Student: The target is a peptidase from Pseudomonas, possibly just one domain of it: MSLKKPNQQLRRDLKAIASNLEESCIDLGKLSEKLSDADAIALMGLVGTLYEEADRLVSYADEVKAGQINRNKPE

The starting binder is a nanobody: QLQLVESGGGLVQAGGSMRLSCAASRNFRRIYTGWHRQAPGKQRELVAKILVESIVYADSVKGRFTISRDNTKNTVYLQMNSLKVEDTAVYYCAAVVNPYSGLYWGQGTQVTVSS

The two are predicted to dock like this:
């Protein structure tokens, strides 16, 4: 099933935002190197929340590809 | 429920090498994973950790130990080279999966380094 141009752009945007979140998680890992073990562990828990949001965005991009989410506005 | 199981411990002569494994009961995103150890009469101490993709070692093991992960096997490793008697301890792996699951610990594996 081919996607129309607005939906191709929407899918790309969702994946790009997810990728940006994942890169932020990597940077937070690096920034946490100097924290105490307790603080680093707590921060990694919050990083887990960010990964969950990235995964949701990828799931939405898959729904766009499957035709379950549609953008009908011209770009 | 996530479970962590350590393996690979045992008796080794000083100067030798040993690889520990920490297998997870299911696949999960490894955000934090670490190896800790506890020698008799001492407090548990950090050995090595992975913070997303960033790696930190305790000063006492830097250059001798290497932490790594194989996501295809849901397993984290600790390669221990140039072992010393003071490395004798029970080694535990730990992980954080997400903010709701807290910290998971394995049951530990004994490493004994003889002179």
């Amino acid at each position: 099933m081919s996607l129309k141009k607005p939906n191709q752009q929407l899918r790309r945007d969702l994946k790009a935002i997810a990728s940006n979140l994942e890169e932020s998680c990597i940077d937070l890992g690096k920034l946490s190197e100097k924290l105490s073990d307790a603080d680093a562990i707590a921060l990694m828990g919050l990083v887990g929340t960010l990964y969950e949001e990235a995964d949701r965005l990828v799931s939405y991009a898959d729904e766009v590809k499957a035709g379950q989410i549609n953008r009908n506005k011209p770009e | 429920q996530l479970q962590l199981v350590e393996s690979g411990g045992g008796l080794v002569q000083a100067g030798g090498s040993m690889r520990l494994s920490c297998a997870a009961s299911r696949n999960f995103r490894r955000i934090y994973t670490g190896w800790h150890r506890q020698a008799p009469g001492k407090q548990r101490e950090l050995v090595a950790k992975i913070l997303v993709e960033s790696i930190v070692y305790a000063d006492s093991v830097k250059g001798r130990f290497t932490i790594s992960r194989d996501n295809t096997k849901n397993t984290v490793y600790l390669q221990m080279n140039s072992l010393k008697v003071e490395d004798t301890a029970v080694y535990y792996c730990a992980a954080v999966v997400n903010p709701y699951s807290g910290l998971y610990w394995g049951q530990g594996t004994q490493v004994t380094v003889s002179s």

How does it sit on the target?

Tutor: Every structure and binding outcome here is computed rather than measured. Numbering runs sequentially along each chain, not by an antibody scheme.

The nanobody lies against a mostly helical surface. In CDR1, Arg29 forms a salt bridge with target Asp55 and leans on target Tyr51. Binder Ile31 covers target Met44, Val47, Gly48 and Tyr51, and binder Tyr32 also meets that methionine.

In CDR2, Lys49 pairs with target Asp37. Binder Leu51 touches target Gly29, Glu33 and Met44, binder Val52 and Glu53 lie by target Ile26, and binder Ser54 and Val56 meet target Glu33. In CDR3, Pro99 rests on target Gly45, Gly48 and Thr49.

Student: Is the variant with phenylalanine in place of binder Ser54 better, worse or a tie?

Tutor: Far worse, by prediction. The serine nestles against target Glu33 and hydrogen-bonds to it. With phenylalanine, no reliable binding arrangement emerges, so there are no new contacts to read. The ring may simply be too bulky here.

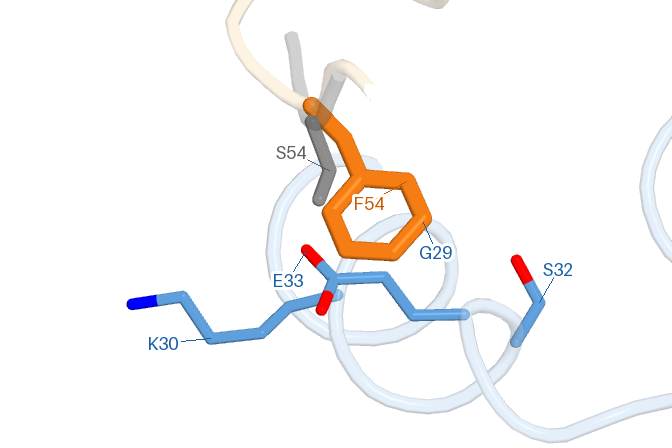
Phenylalanine in place of binder Ser54, overlaid on the earlier pose, with the old side chain gray, the new one orange, and target Gly29, Lys30, Ser32 and Glu33 blue. Here and below, any dashes link polar atoms that lie close in one sampled model; some don't hold up in repeat predictions, and the text doesn't count them.

Student: Would one expect weaker binding with methionine in place of binder Val52?

Tutor: Yes, much weaker binding is expected. Valine fits against target Cys25, Ile26, Gly29 and Tyr51, whereas the variant cannot be placed with confidence. Both residues are hydrophobic, which suggests that valine's short, branched shape matters.

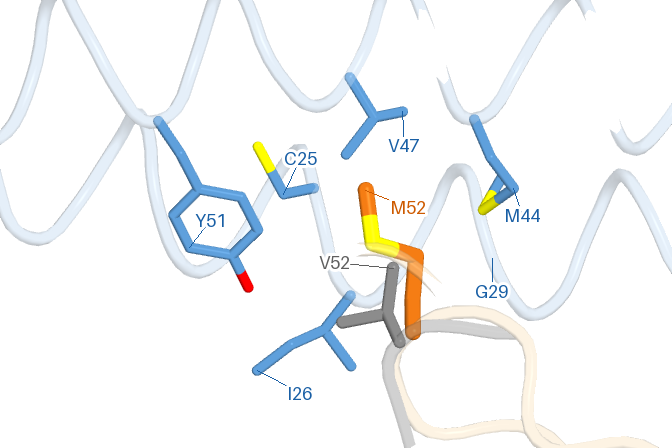
Methionine in place of binder Val52, overlaid on the earlier pose, near target Cys25, Ile26, Gly29 and Tyr51.

Student: Which way does binding move with glycine in place of binder Leu51?

Tutor: Sharply downward, in the prediction. Leucine spans target Gly29, Glu33 and Met44. Glycine has no side chain to fill that space and also loosens the backbone. Either effect could explain why the variant finds no convincing position.

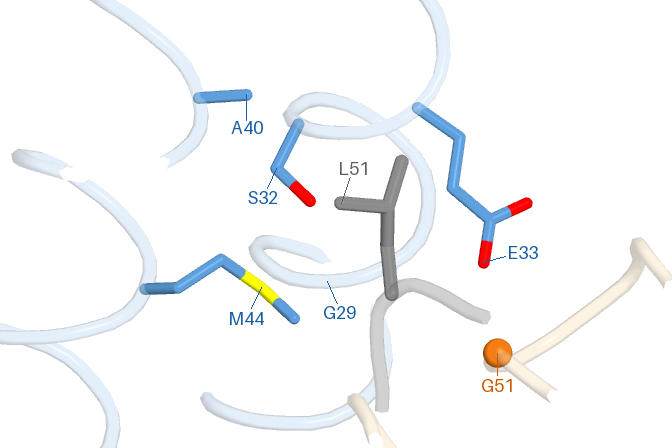
Glycine in place of binder Leu51, with target Gly29, Ser32, Glu33 and Met44.

Student: How would you tag histidine in place of binder Val56: better, worse or tie?

Tutor: Predicted worse, by a wide margin. Valine sits against target Glu33, and with histidine the complex is too uncertain to describe. Perhaps the larger polar ring fits poorly there. The starting design remains our baseline, the best design so far.

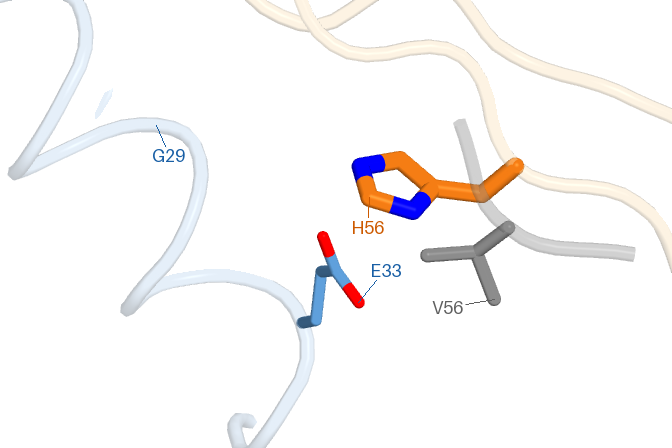
Histidine in place of binder Val56, beside target Gly29 and Glu33.

Student: Should serine in place of binder Pro99 bind less well than the baseline?

Tutor: No, better binding is anticipated, and this variant becomes the baseline. Proline only rests on target Gly45, Gly48 and Thr49. Serine touches target Gly45 and Leu46, makes a backbone-to-backbone hydrogen bond with that glycine, and bonds to target Thr49 through both backbone and side chain. Nearby, binder Asn98 and Tyr100 gain hydrogen bonds to target Glu52. Proline lacks both a backbone NH and a hydroxyl, so supplying them plausibly lets the loop engage this helix's polar groups.

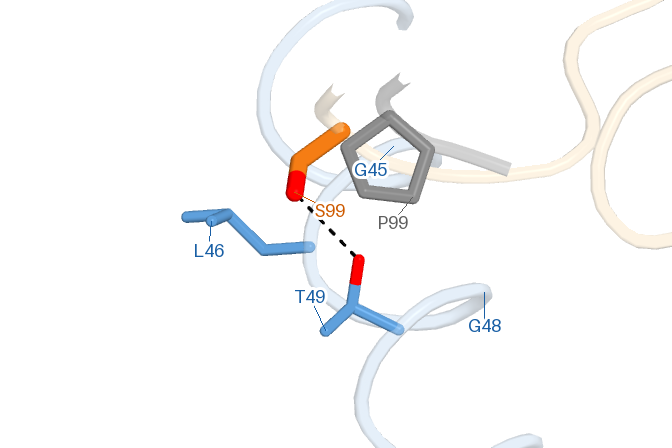
Serine in place of binder Pro99, with target Gly45, Leu46, Gly48 and Thr49.

Student: Where does binding go with threonine in place of binder Ser99?

Tutor: Predicted binding stays about flat, so serine is kept. Threonine preserves the backbone bond with target Gly45 and also bonds to the backbone of target Gly45 and Leu46. The bonds to target Thr49 go, as does the one from binder Tyr100 to target Glu52. Either small hydroxyl residue seems able to find partners here.

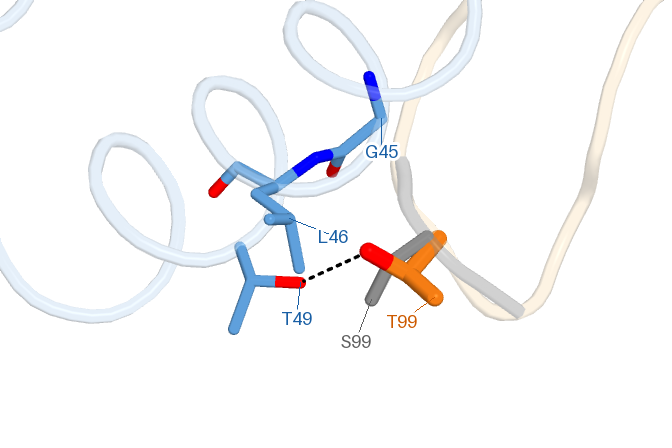
Threonine in place of binder Ser99, with target Gly45, Leu46 and Thr49.

Student: Better, worse or tie for arginine in place of binder Ser54?

Tutor: The computed result is far worse. Arginine lies against target Lys30 and Glu33 but lacks serine's hydrogen bond, and no salt bridge replaces it. Binder Leu51 loses target Gly29, and binder Val52 loses target Cys25 and Tyr51. New contacts from binder Leu46 to target Asp37 and binder Asn98 to target Thr49 don't compensate. As with phenylalanine, bulk probably unseats CDR2.

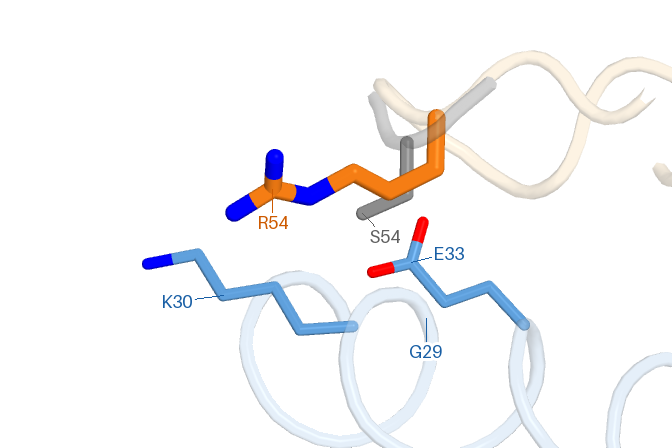
Arginine in place of binder Ser54, near target Gly29, Lys30 and Glu33.

Student: Would you anticipate weaker binding with proline in place of binder Ile31?

Tutor: No, stronger binding is predicted, and the mutation joins Ser99 in the baseline. Proline keeps isoleucine's contacts with target Met44, Val47 and Gly48, though both it and binder Val52 lose touch with target Tyr51. Those changes don't explain a gain. One possibility is that proline's ring holds CDR1 in a shape that suits this nonpolar patch.

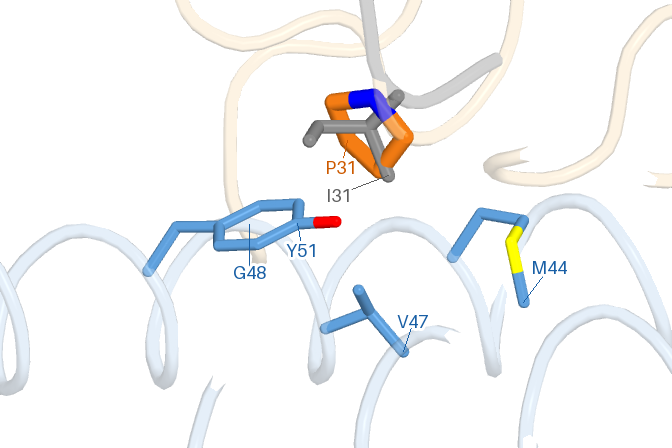
Proline in place of binder Ile31, with target Met44, Val47, Gly48 and Tyr51.

Student: In which direction does isoleucine in place of binder Lys49 move binding?

Tutor: Neither; modelled binding is about level, and lysine stays. The salt bridge to target Asp37 disappears, and isoleucine makes no lasting contact with the target. Binder Tyr32 and Leu46 now lean on that aspartate, which may offset the loss. The charge pair appears dispensable.

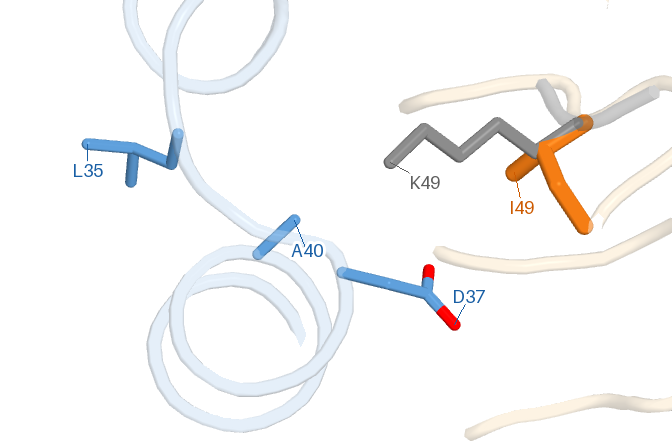
Isoleucine in place of binder Lys49, near target Leu35, Asp37 and Ala40.

Student: Does glutamine in place of binder Tyr100 count as better, worse or a tie?

Tutor: A predicted tie, leaving the baseline unchanged. In this baseline the tyrosine only grazes target Thr49 and Glu52, and glutamine has no consistent partner. The ring apparently contributes little to the interface.

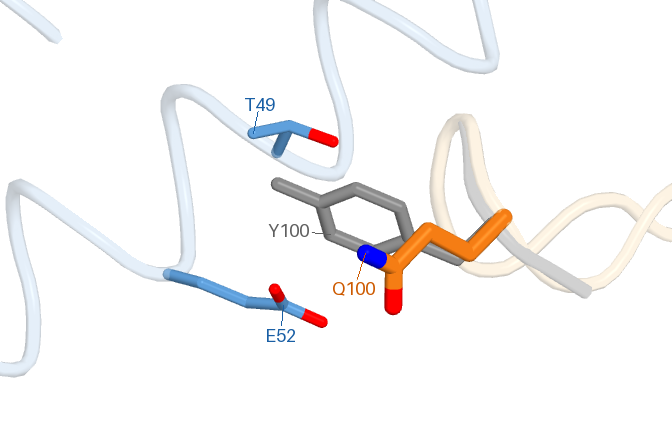
Glutamine in place of binder Tyr100, with target Thr49 and Glu52.

Student: Is asparagine in place of binder Pro31 expected to weaken binding?

Tutor: Yes, weaker binding is expected. Proline covers target Met44, Val47 and Gly48, while asparagine just brushes the glycine. Binder Tyr32 also loses a hydrogen bond it makes to target Asp37 in the baseline, and binder Ser99 no longer sits snugly on target Gly45. A polar, less constrained residue seems a poor match for this patch.

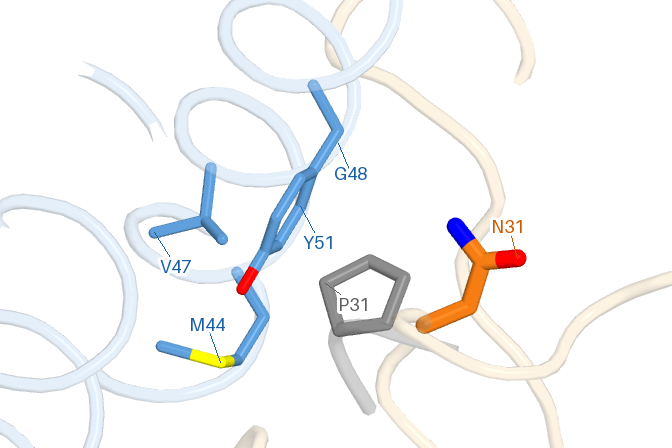
Asparagine in place of binder Pro31, with target Met44, Val47, Gly48 and Tyr51.

Student: Which way does binding shift with glycine in place of binder Pro31?

Tutor: Downward, as computed. Proline's contacts shrink to a faint touch on target Met44. Binder Arg30 takes over target Tyr51 and Asp55 from binder Arg29, and binder Val52 regains that tyrosine, but binder Tyr32 loses its bond to target Asp37. The reshuffling fits the idea that proline steadies the loop.

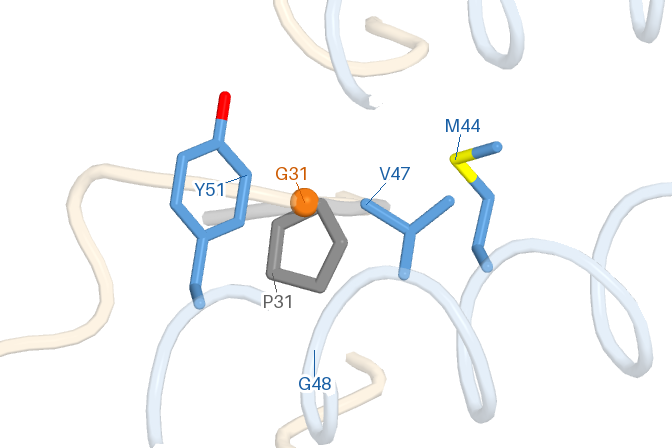
Glycine in place of binder Pro31, with target Met44, Val47, Gly48 and Tyr51.

Student: What tag fits methionine in place of binder Pro31: better, worse or tie?

Tutor: Worse, in the prediction. Methionine doesn't settle on proline's patch or anywhere else on the target. Binder Arg29 loses target Glu22 and Tyr51, while binder Arg30 picks up both, along with target Asp55. Binder Val52 also leaves target Gly29. Being hydrophobic seems insufficient here; proline's compact, rigid shape may be what sets it above all the alternatives tried.

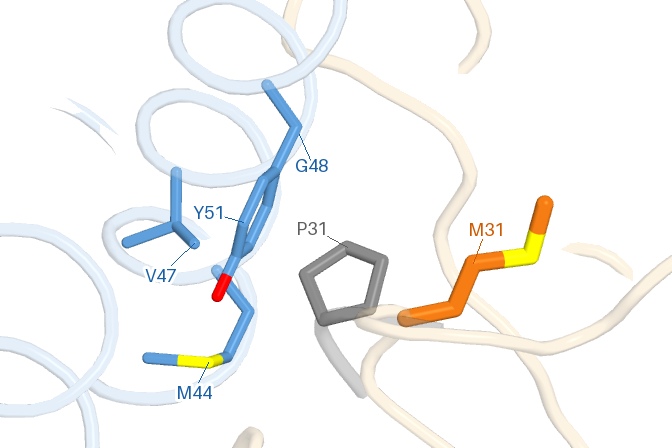
Methionine in place of binder Pro31, with target Met44, Val47, Gly48 and Tyr51.

Student: Would threonine in place of binder Ser54 be expected to bind less well?

Tutor: No, comparable binding is anticipated, and serine remains. Threonine still lies against target Glu33, but without the hydrogen bond. Set beside phenylalanine and arginine, this suggests that small size matters more than that bond.

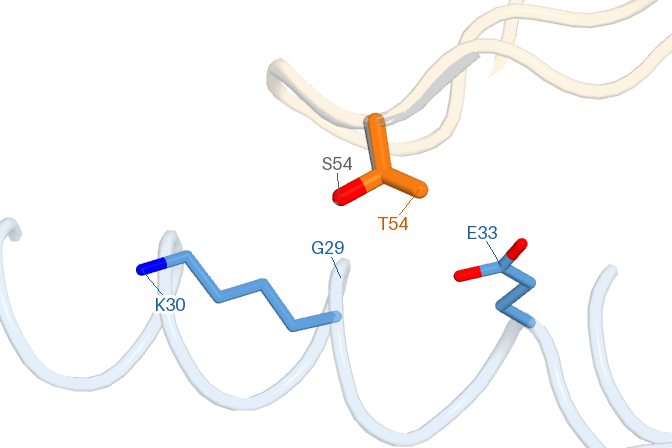
Threonine in place of binder Ser54, near target Gly29, Lys30 and Glu33.

Student: Where does histidine in place of binder Asn98 take binding?

Tutor: Nowhere much, by prediction, so it isn't carried forward. Asparagine touches target Glu52 and hydrogen-bonds to it. Histidine rests on target Gly48 and Glu52 without that bond, while binder Ser99 loses its contact with target Leu46 and its backbone bond to target Thr49. The ring's broader contact may balance those losses.

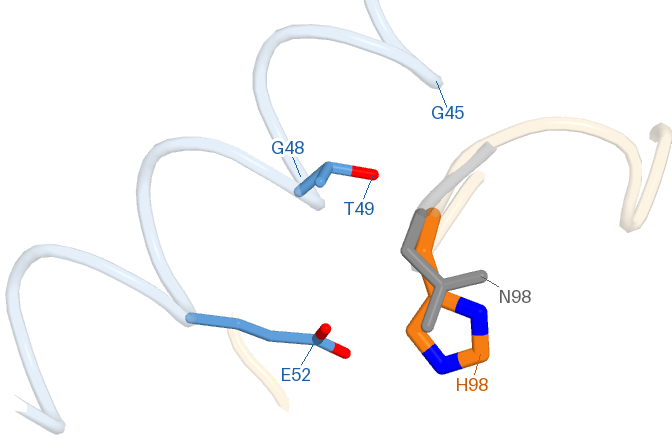
Histidine in place of binder Asn98, with target Gly45, Gly48, Thr49 and Glu52.

Student: Is arginine in place of binder Lys49 better, worse or a tie?

Tutor: It is predicted to be worse. Arginine keeps the salt bridge to target Asp37, bonds to the backbone of target Ser32 and reaches target Met44. Binder Leu46, Leu51 and Val52 also gain contact with target Asp37, Val47 and Tyr51, respectively. Yet binder Pro31 loses target Met44, binder Leu51 loses target Ser32, and binder Tyr32 loses its bond to target Asp37. Those are the very residues arginine engages, so it may be crowding out better-placed neighbours.

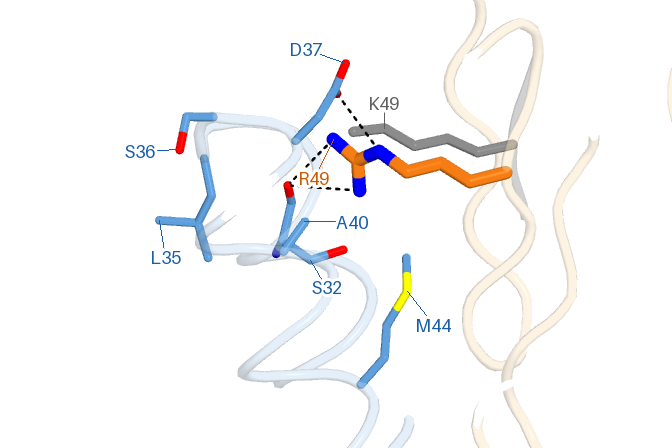
Arginine in place of binder Lys49, near target Ser32, Asp37 and Met44.

Student: Would one anticipate weaker binding from aspartate in place of binder Asn98?

Tutor: No, similar binding is predicted, and the baseline holds. Asparagine's hydrogen bond to target Glu52 gives way to a negative charge close to that glutamate. Like charges ordinarily repel, so the contacts don't explain the tie. Together with histidine, it suggests a tolerant position.

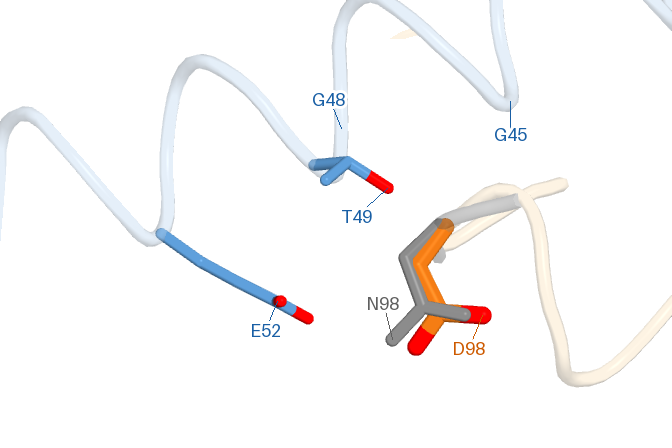
Aspartate in place of binder Asn98, with target Gly45, Gly48, Thr49 and Glu52.

Student: Which direction does binding take with asparagine in place of binder Tyr32?

Tutor: Steeply downward, in the prediction. Tyrosine lies against target Ile41 and Met44 while hydrogen-bonding to target Asp37. The variant yields no trustworthy complex. Asparagine can form hydrogen bonds too, but it probably lacks the reach and broad nonpolar face needed here.

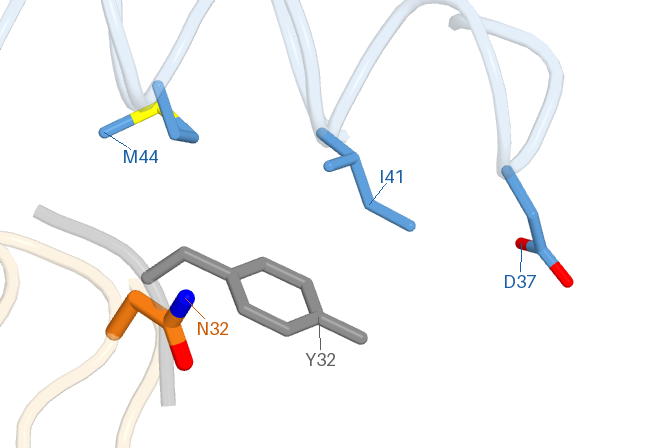
Asparagine in place of binder Tyr32, with target Asp37, Ile41 and Met44.

Student: Which design comes out best overall?

Tutor: The nanobody with proline in place of Ile31 and serine in place of Pro99. It is predicted to bind far better than the starting design, and its interface is modelled with confidence.

Its sequence is: QLQLVESGGGLVQAGGSMRLSCAASRNFRRPYTGWHRQAPGKQRELVAKILVESIVYADSVKGRFTISRDNTKNTVYLQMNSLKVEDTAVYYCAAVVNSYSGLYWGQGTQVTVSS

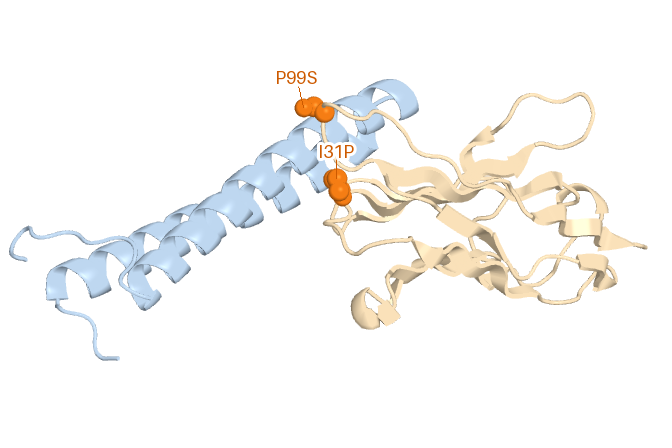
The whole final complex, with the target pale blue, the binder pale orange, and the mutated binder side chains, Pro31 and Ser99, as orange spheres.

Student: So what does this target want from a binder?

Tutor: The predictions favor a close fit around target Met44, supplied by a rigid proline at binder position 31, a tyrosine at 32 that also reaches target Asp37, and a leucine at 51. Along the helix from target Cys25 to Glu33, they favor compact binder residues: valines at 52 and 56, and serine or threonine at 54. At binder position 99, they favor a small hydroxyl residue whose backbone can hydrogen-bond with target Gly45.

Binder positions 98 and 100 tolerate the mutations tried, and 49 can give up its salt bridge, though arginine there fares worse. The predictions argue against larger side chains at binder positions 52 and 56, bulky ones at 54, stripping down Leu51 or Tyr32, and trading Pro31 for something more flexible. Here, shape and fit appear to count for more than added contacts or complementary charge.